The starting design was a 122-residue nanobody, modelled against the protein component of bacterial ribonuclease P. It sat across a helix and the neighbouring strands and loops, with CDR2 and CDR3 making most of the contact. All structures and binding changes described here were computed, and none was measured in the lab.

Target sequence: MLPKLHRLHQDQEIKSLTRAGQTFFLPQFIFKYQKNQEKISKFAFVVSTKVDKRAVARNLLKRRMRAVVKDLLPNLATGFSVLIIAKKQALELDFQAITKQFIFAFTKSKLYVNRPK

Starting nanobody: QVQLQESGGGLVQPGGSLRLSCAASGYTDEFFADNWVRQAPGEGREWVSGIILILDLTYYADSVKGRFTIARDNVKNTLYLLMDSLKSDDTAVYYCARYNIYRNGGQEFDYWGQGTQVTVSS

The predicted pose of the binder on its target:
């Protein structure tokens, strides 16, 4: 479970992120990100009804995305707000495939910090 | 490739109501954010309300909260602004304006309508 301190839920911050944030595209996901004024990175996850009309399916995909970010958290830069939007092609990915895609996106966005265990 | 056309403006008395419409033609998808912006005579533009389509999130300027309601009909590709309890300082030209969340940073809307006049006077 992604810790509460790392959850992005304030509507005005999400609005700012969609308007002014930087974007990284994958076939299965869109990453919007920007530096925040806090010492901790925060994440929001979106799966629209156009990905799957069933709420159970959307919530399962969101839970997988949150679990992947939780696992990556020690290797992620601090002080960023990140919105991750799933596209329909994300339904085809298992946990490990999502992890590889997120590592790639975070690396290309300069948000991944490769730290030894 | 996107064209926006406002309608529904007019003259109303204080306390009255209006519904503005903005018909969009051309390309559309869920990655737009749709907004209402107004400009009073001799003043700059003031953002009024917006909706981010993929998030289904609505936002209001403090000056209109509780009086205005933004809504969208995705089948008709039409944005609405329901204005209640109108005051004289709501008098302005109202524009719909739209940006795509795909962009990297930005400061202005990508598409604008031509505006519709709303006048509130007794």
């Amino acid at each position: 479970m992604l810790p509460k301190l790392h959850r992005l839920h304030q509507d005005q911050e999400i609005k700012s992120l969609t308007r002014a944030g930087q974007t990284f595209f994958l076939p299965q996901f869109i990453f919007k990100y920007q530096k925040n004024q806090e010492k901790i990175s925060k994440f929001a996850f979106v799966v629209s009804t156009k990905v799957d009309k069933r709420a159970v399916a959307r919530n399962l995909l969101k839970r997988r995305m949150r679990a992947v970010v939780k696992d990556l958290l020690p290797n992620l830069a601090t002080g960023f707000s990140v919105l991750i939007i799933a596209k329909k092609q994300a339904l085809e990915l298992d946990f490990q495939a999502i992890t590889k895609q997120f590592i790639f996106a975070f690396t290309k966005s300069k948000l991944y910090v490769n730290r030894p265990k | 490739q996107v064209q926006l056309q406002e309608s529904g403006g007019g003259l109303v008395q204080p306390g009255g109501s209006l519904r503005l419409s903005c018909a969009a033609s051309g390309y559309t998808d869920e990655f737009f954010a749709d907004n209402w912006v107004r400009q009073a005579p001799g003043e700059g533009r003031e953002w009024v309300s917006g909706i981010i389509l993929i998030l289904d999130l609505t936002y209001y300027a403090d000056s209109v909260k509780g009086r205005f309601t933004i809504a969208r009909d995705n089948v008709k590709n039409t944005l609405y602004l329901l204005m209640d309890s109108l005051k004289s300082d709501d008098t302005a030209v109202y524009y719909c304006a739209r940006y795509n969340i795909y962009r990297n940073g930005g400061q202005e809307f990508d598409y604008w309508g031509q505006g519709t006049q709303v006048t509130v006077s007794s």

Numbering runs sequentially along each chain, without an antibody scheme. In CDR2, I52, L57 and Y59 lay along the target helix between D11 and T18, while I54 and L55 met target V46. CDR1 reached target I30, S48 and K50. CDR3 rested against target T18, R19, F25 and I30, and its backbone hydrogen-bonded to target R19, G21, T23 and K32. Each round mutated the incumbent, the best design so far.

## Round 1: position 52

Mutating I to Y at position 52 sent predicted binding sharply downward, and the start remained the incumbent. This CDR2 isoleucine had nestled against target K15 and T18, whereas the variant could not be placed reliably. The aromatic ring may be too large to fit against the helix.

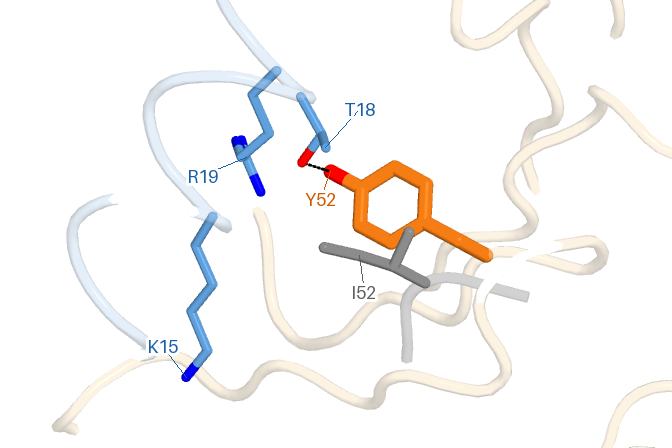
I to Y at position 52, with the old side chain in gray, the new one in orange and target K15, T18 and R19 in blue. Only one of the repeated predictions is pictured each time, with dashes for its possible hydrogen bonds; a bond that most other predictions lack is treated as absent in the text.

## Round 2: position 108

With E to G at position 108, binding was predicted to be better, and the variant became the incumbent. The CDR3 glutamate had no steady partner, and glycine only grazed target R19. Elsewhere, binder Y99 gained packing against target T18 and binder R103 against target R19, while binder L57 left target D11. Glycine may have let the loop settle differently, though its own contacts do not explain the gain.

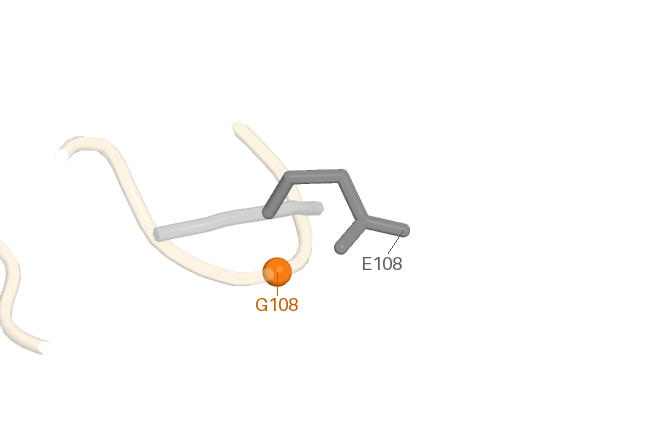
E to G at position 108, with no target residue near enough to draw.

## Round 3: positions 53 and 108

This variant combined L to E at position 53 with G to E at position 108. The predicted verdict was an improved binder, and both mutations were carried forward.

In CDR2, L53 had made no steady contact, but E53 lay against target K50 and formed a salt bridge with it. The restored E108 had no lasting partner. Binder L55 reached target I85, and binder Y102 hydrogen-bonded to target K87. Meanwhile, binder E30 let go of target S48 and K50, and framework W47 of target K15.

The new incumbent differed from the start only at position 53, so E53 accounts for its advantage over the start, plausibly by complementing the lysine's positive charge.

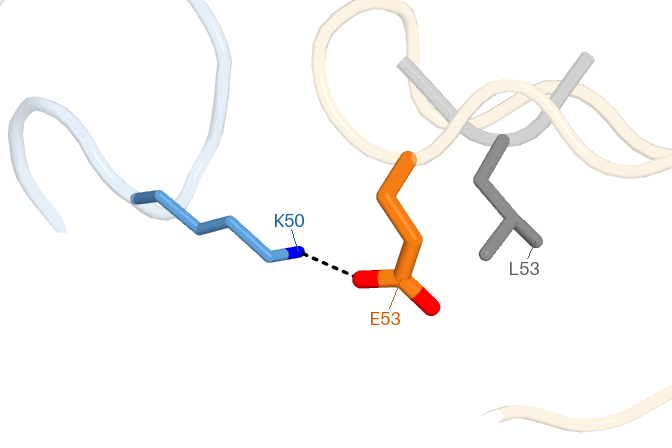
L to E at position 53, beside target K50.

## Round 4: position 59

For Y to N at position 59, modelled binding fell steeply, so the incumbent stayed. The CDR2 tyrosine had rested on target D11 and K15 and hydrogen-bonded to the D11 backbone. Asparagine hardly reached either residue. It can form hydrogen bonds too, but probably lacks the length and broad surface needed here.

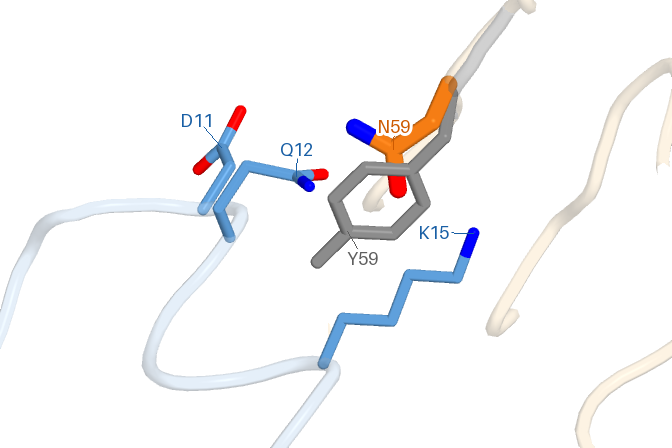
Y to N at position 59 near target D11, Q12 and K15, with the old binder laid onto the new pose.

## Round 5: positions 55 and 107

Once L to Y at position 55 and Q to E at position 107 were made, binding was expected to be much poorer, and neither was kept. In CDR2, L55 had occupied a hydrophobic patch formed by target V46, L83 and I85, while Q107 in CDR3 only brushed target R19. No dependable pose emerged for the variant. Crowding by tyrosine is plausible, but the two effects cannot be separated.

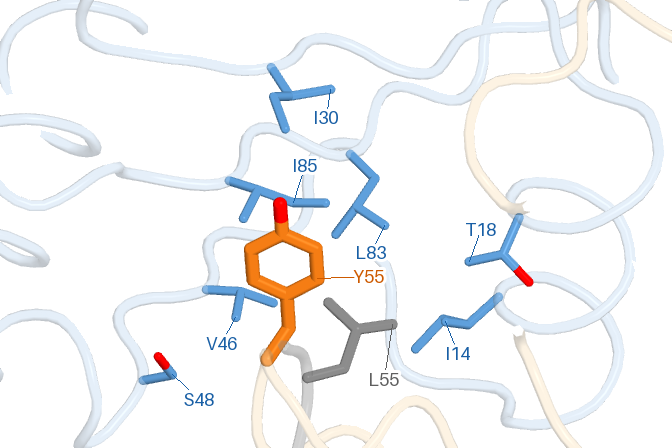
L to Y at position 55, among target residues including V46, L83 and I85.

## Round 6: position 105

The variant with G to L at position 105 was predicted to be a severely impaired binder and was dropped. G105 in CDR3 had shared a backbone hydrogen bond with target G21, and with leucine the binder's placement became uncertain. Such a close approach between backbones may depend on glycine's small size and conformational freedom.

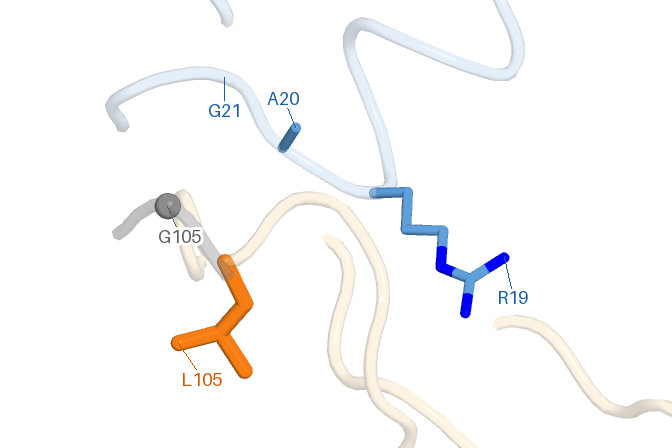
G to L at position 105 near target R19, A20 and G21, with the variant laid onto the earlier design's pose.

## Round 7: position 103

Changing R to W at position 103 pushed computed binding far down, leaving the incumbent in place. The CDR3 arginine had hydrogen-bonded to the backbone of target R19, while its own backbone bonded to target T23 and K32. Tryptophan merely skimmed these residues, and binder I54 and L55 lost target I85. The rigid ring probably disturbed how the loop was seated.

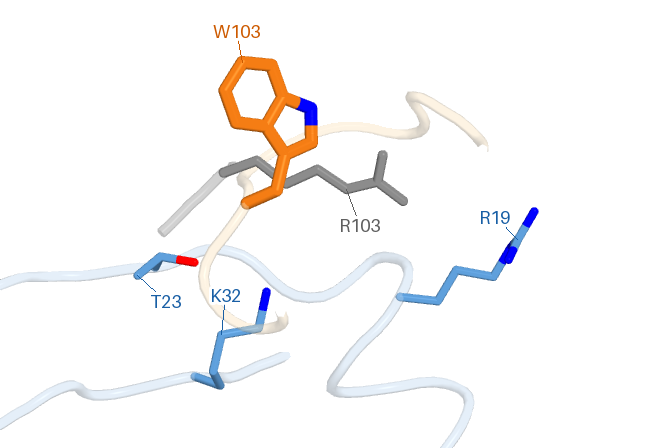
R to W at position 103, with target R19, T23 and K32.

## Round 8: position 101

With I to S at position 101, binding was predicted to be far poorer, and isoleucine stayed. This CDR3 residue had pressed against target T18 and made a backbone hydrogen bond to target K32. The serine variant had no trustworthy pose. Serine offers the same backbone groups, which suggests that the hydrophobic side chain helped hold them in position.

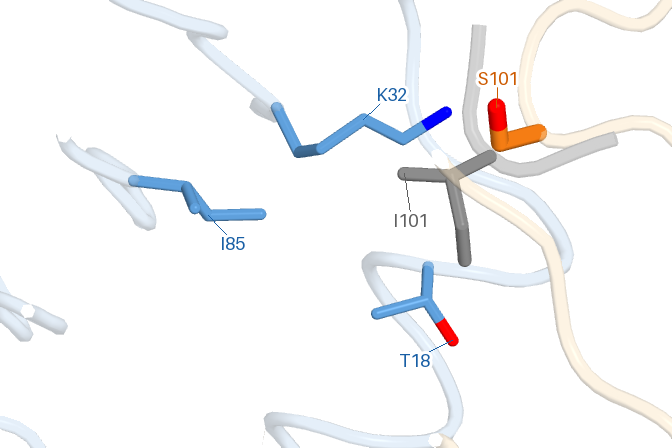
I to S at position 101 near target T18, K32 and I85, with the variant laid onto the earlier design's pose.

## Round 9: positions 34 and 103

Next came D to E at position 34 with R to S at position 103. The computed verdict was a heavily impaired binder, and both were discarded. Position 34, in CDR1, had no steady target contact before or after. S103 kept the backbone bonds to target T23 and K32 but lost arginine's bond to target R19. That loss may matter, although an indirect effect of binder E34 cannot be excluded.

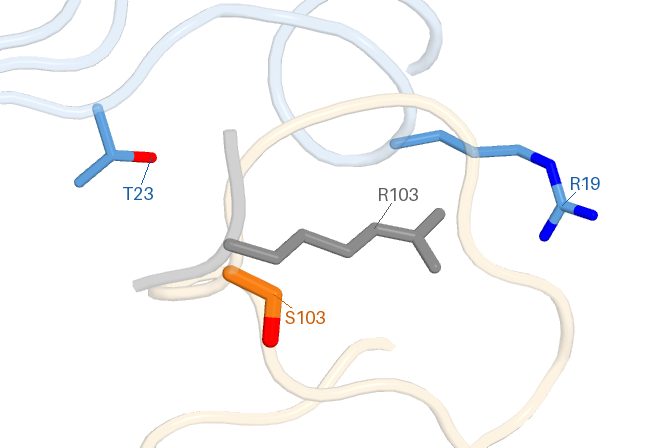
R to S at position 103, with target R19 and T23.

## Round 10: positions 52 and 109

Pairing I to S at position 52 with F to R at position 109 lowered predicted binding greatly, and the incumbent held. Binder I52 had leaned on target T18, while F109 in CDR3 had no regular partner on the target. The new complex could not be modelled with confidence. Serine may have removed useful packing, or arginine may have unsettled the loop.

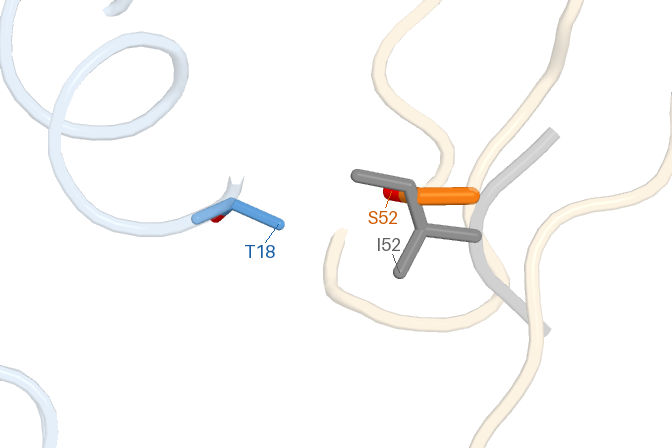
I to S at position 52, beside target T18.

## Round 11: positions 103 and 104

After R to L at position 103 and N to R at position 104, binding was expected to be much weaker, so neither carried forward. The original CDR3 side chains had hydrogen-bonded to the target backbone, R103 at target R19 and N104 at target T23. The variant found no clear placement. Leucine's side chain cannot make such a bond, and an arginine one position along apparently did not compensate.

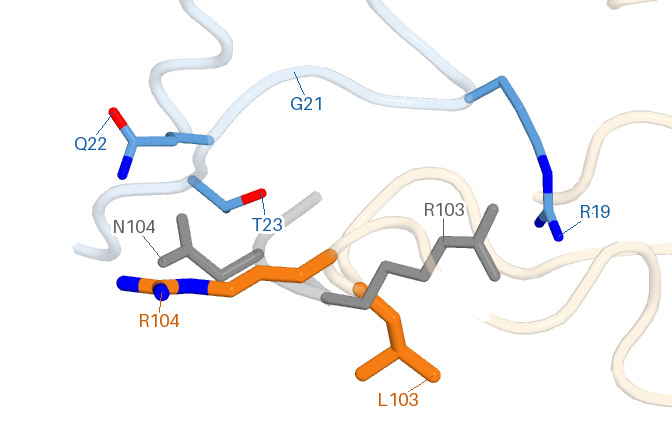
R to L at position 103 and N to R at position 104, with target R19, G21, Q22 and T23.

## Round 12: positions 52 and 101

The variant carrying I to N at position 52 and I to H at position 101 was modelled as a badly impaired binder and set aside. Both isoleucines had packed against target T18, and without them the pose was unresolved. More polar side chains may suit this stretch of helix poorly, though neither mutation can be blamed alone.

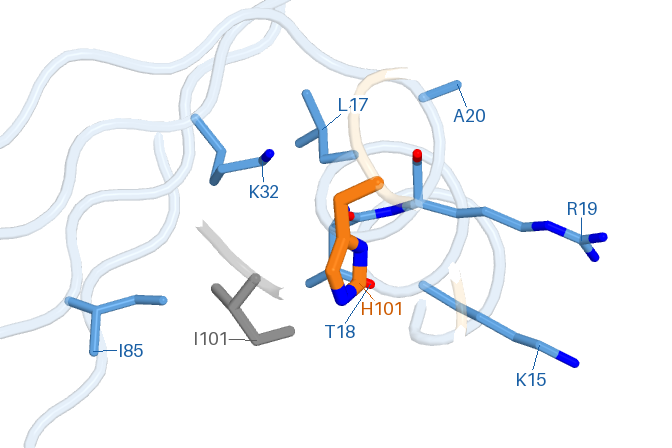
I to H at position 101 near target residues including T18, R19 and K32, with the variant laid onto the earlier design's pose.

## Round 13: position 104

For N to T at position 104, the predicted direction of binding was steeply downward, and asparagine was retained. Threonine preserved the hydrogen bond to the backbone of target T23 but lost the packing against target Q22. Contacts with target I85 and K87 also disappeared elsewhere. Side-chain shape seems to count here alongside the ability to hydrogen-bond.

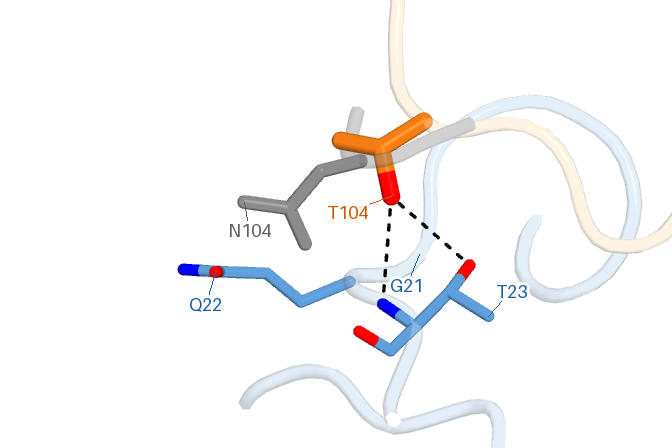
N to T at position 104, with target G21, Q22 and T23.

## Round 14: position 100

With N to S at position 100, binding was predicted to be better, and this variant took over as incumbent. The CDR3 asparagine had no steady target contact, and serine made only a glancing one with target T18. The contacts leave the gain unexplained, though a smaller residue might help the loop accommodate its neighbours, binder Y99 and I101.

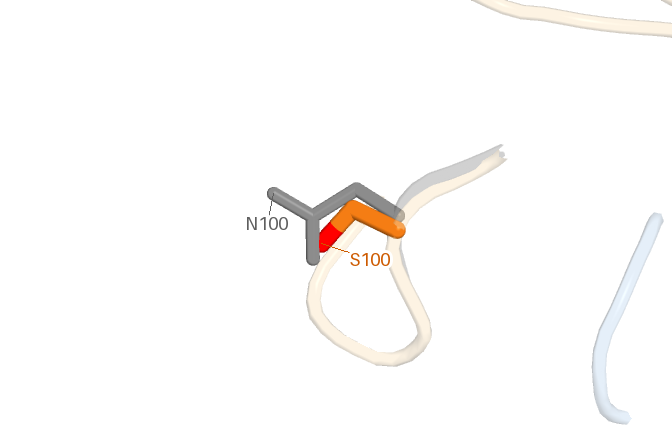
N to S at position 100, with no target residue near enough to draw.

## Round 15: positions 104 and 105

This round joined N to S at position 104 with G to Y at position 105. The predicted verdict was a greatly impaired binder, and the incumbent stood. S104 still bonded to the backbone of target T23 but no longer lay against target Q22. Y105 lost glycine's backbone bond and only grazed target A20 and G21, while binder R103 lost its bond to target R19. Either mutation could have distorted this closely fitted segment.

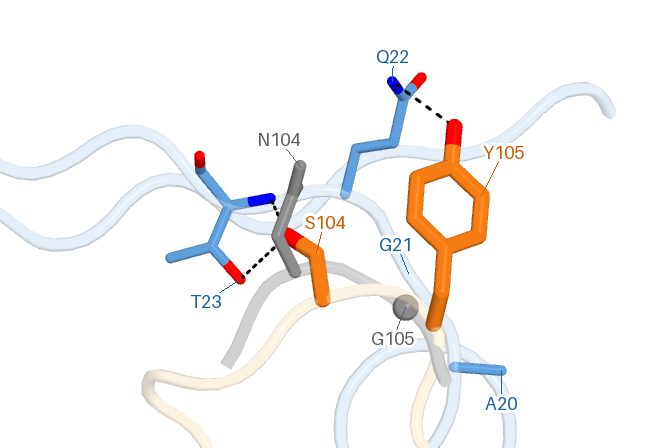
N to S at position 104 and G to Y at position 105, with target A20, G21, Q22 and T23.

## Round 16: position 108

Making E to G at position 108 again left computed binding about level, so the incumbent kept its glutamate. Both residues scarcely touched target R19. The same mutation had helped in round 2, before binder E53 and S100 were present, which suggests that its value depends on the surrounding sequence.

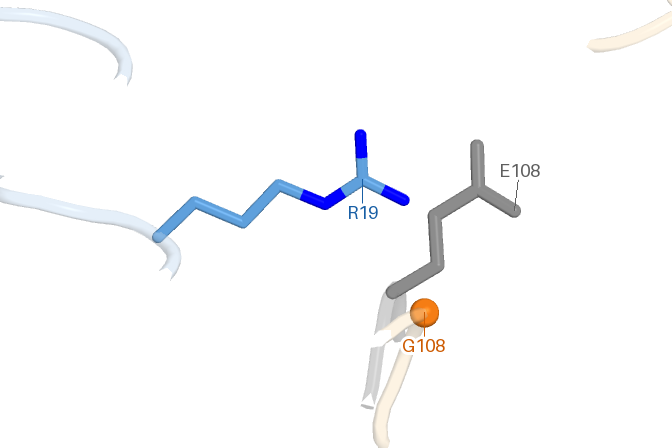
E to G at position 108, beside target R19.

## Round 17: positions 54 and 101

Given I to L at position 54 and I to V at position 101, binding was expected to be far poorer, and both were dropped. In CDR2, I54 had rested on target S48 and I85, while binder I101 met target T18 and I30. The variant lacked a reliable pose. Both mutations preserve hydrophobicity, so precise shape probably matters at one or both positions.

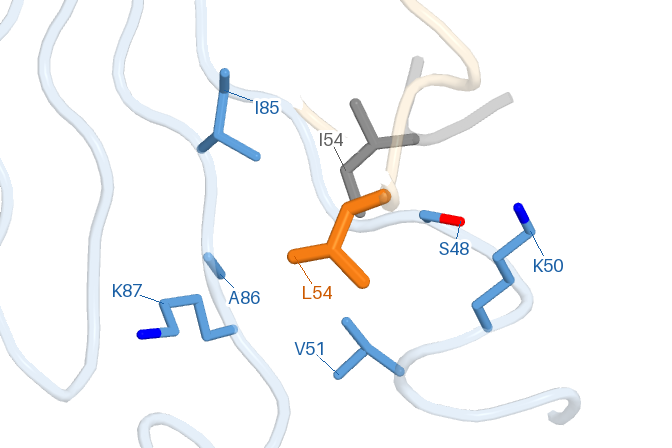
I to L at position 54, among target residues including S48, K50 and I85.

## Round 18: positions 55 and 104

The variant with L to I at position 55 and N to H at position 104 was predicted to be a much weaker binder and was not kept. I55 retained target V46 and I85 but lost L83. H104 left target Q22 and T23 to pack against and hydrogen-bond with target R19. Binder R103 lost its own bond to that residue, and binder G105 its bond to target G21. The rearranged CDR3, the reduced CDR2 packing or both could be responsible.

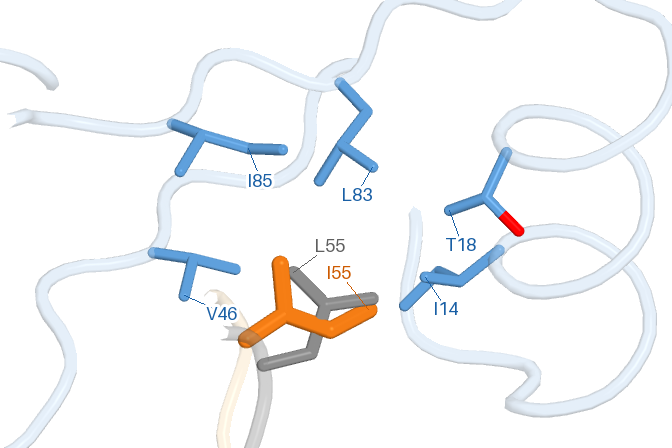
L to I at position 55, with target I14, T18, V46, L83 and I85.

## Round 19: positions 100 and 101

Together, S to H at position 100 and I to S at position 101 drove predicted binding sharply down, and the incumbent remained. Binder S100 had just brushed target T18, while I101 had packed against target T18 and I30. No convincing pose was found for the variant. Serine at position 101 had been damaging alone in round 8, so this says little about the histidine.

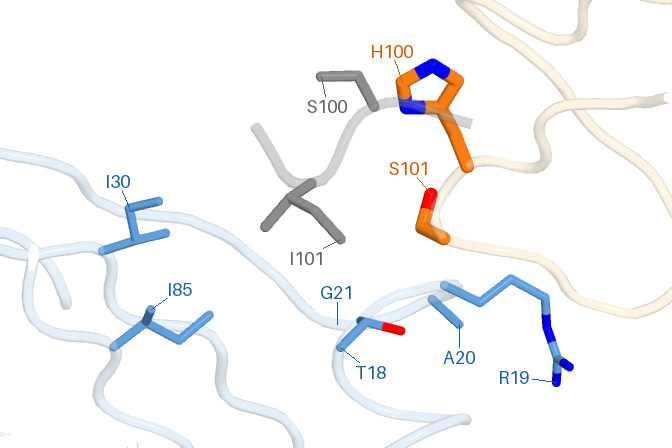
S to H at position 100 and I to S at position 101 near target residues including T18, R19 and I30, with the variant laid onto the earlier design's pose.

## What the target wants

The best design overall came from round 14, with far better predicted binding than the start and a confidently modelled interface. It carried L to E at position 53 and N to S at position 100.

Final nanobody: QVQLQESGGGLVQPGGSLRLSCAASGYTDEFFADNWVRQAPGEGREWVSGIIEILDLTYYADSVKGRFTIARDNVKNTLYLLMDSLKSDDTAVYYCARYSIYRNGGQEFDYWGQGTQVTVSS

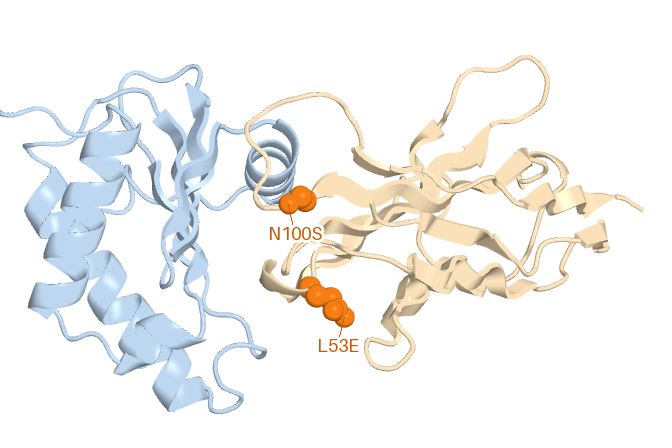
The whole final complex, with the target in pale blue, the binder in pale orange and the side chains that differ from the start as orange spheres.

The predictions favor closely fitted aliphatic side chains on the binder: I52 and I101 against target T18, I54 against target S48 and I85, and L55 on the patch of target V46, L83 and I85. Around them, binder Y59, Y99 and Y102 combined ring packing with hydrogen bonds, although only Y59 was varied.

In CDR3, they favor the long hydrogen-bond donor R103, the compact amide N104 and the tiny G105, which together followed the target backbone from R19 to T23. Gains came at positions that had no steady contact at first, and the lasting ones were an acidic residue at binder position 53, facing target K50, and a small serine at position 100.

The predictions argue against adding bulk at binder positions 52 and 105, putting short polar residues at 59 or 101, and replacing R103 or N104. Even conservative swaps deserve caution where a side chain already fits.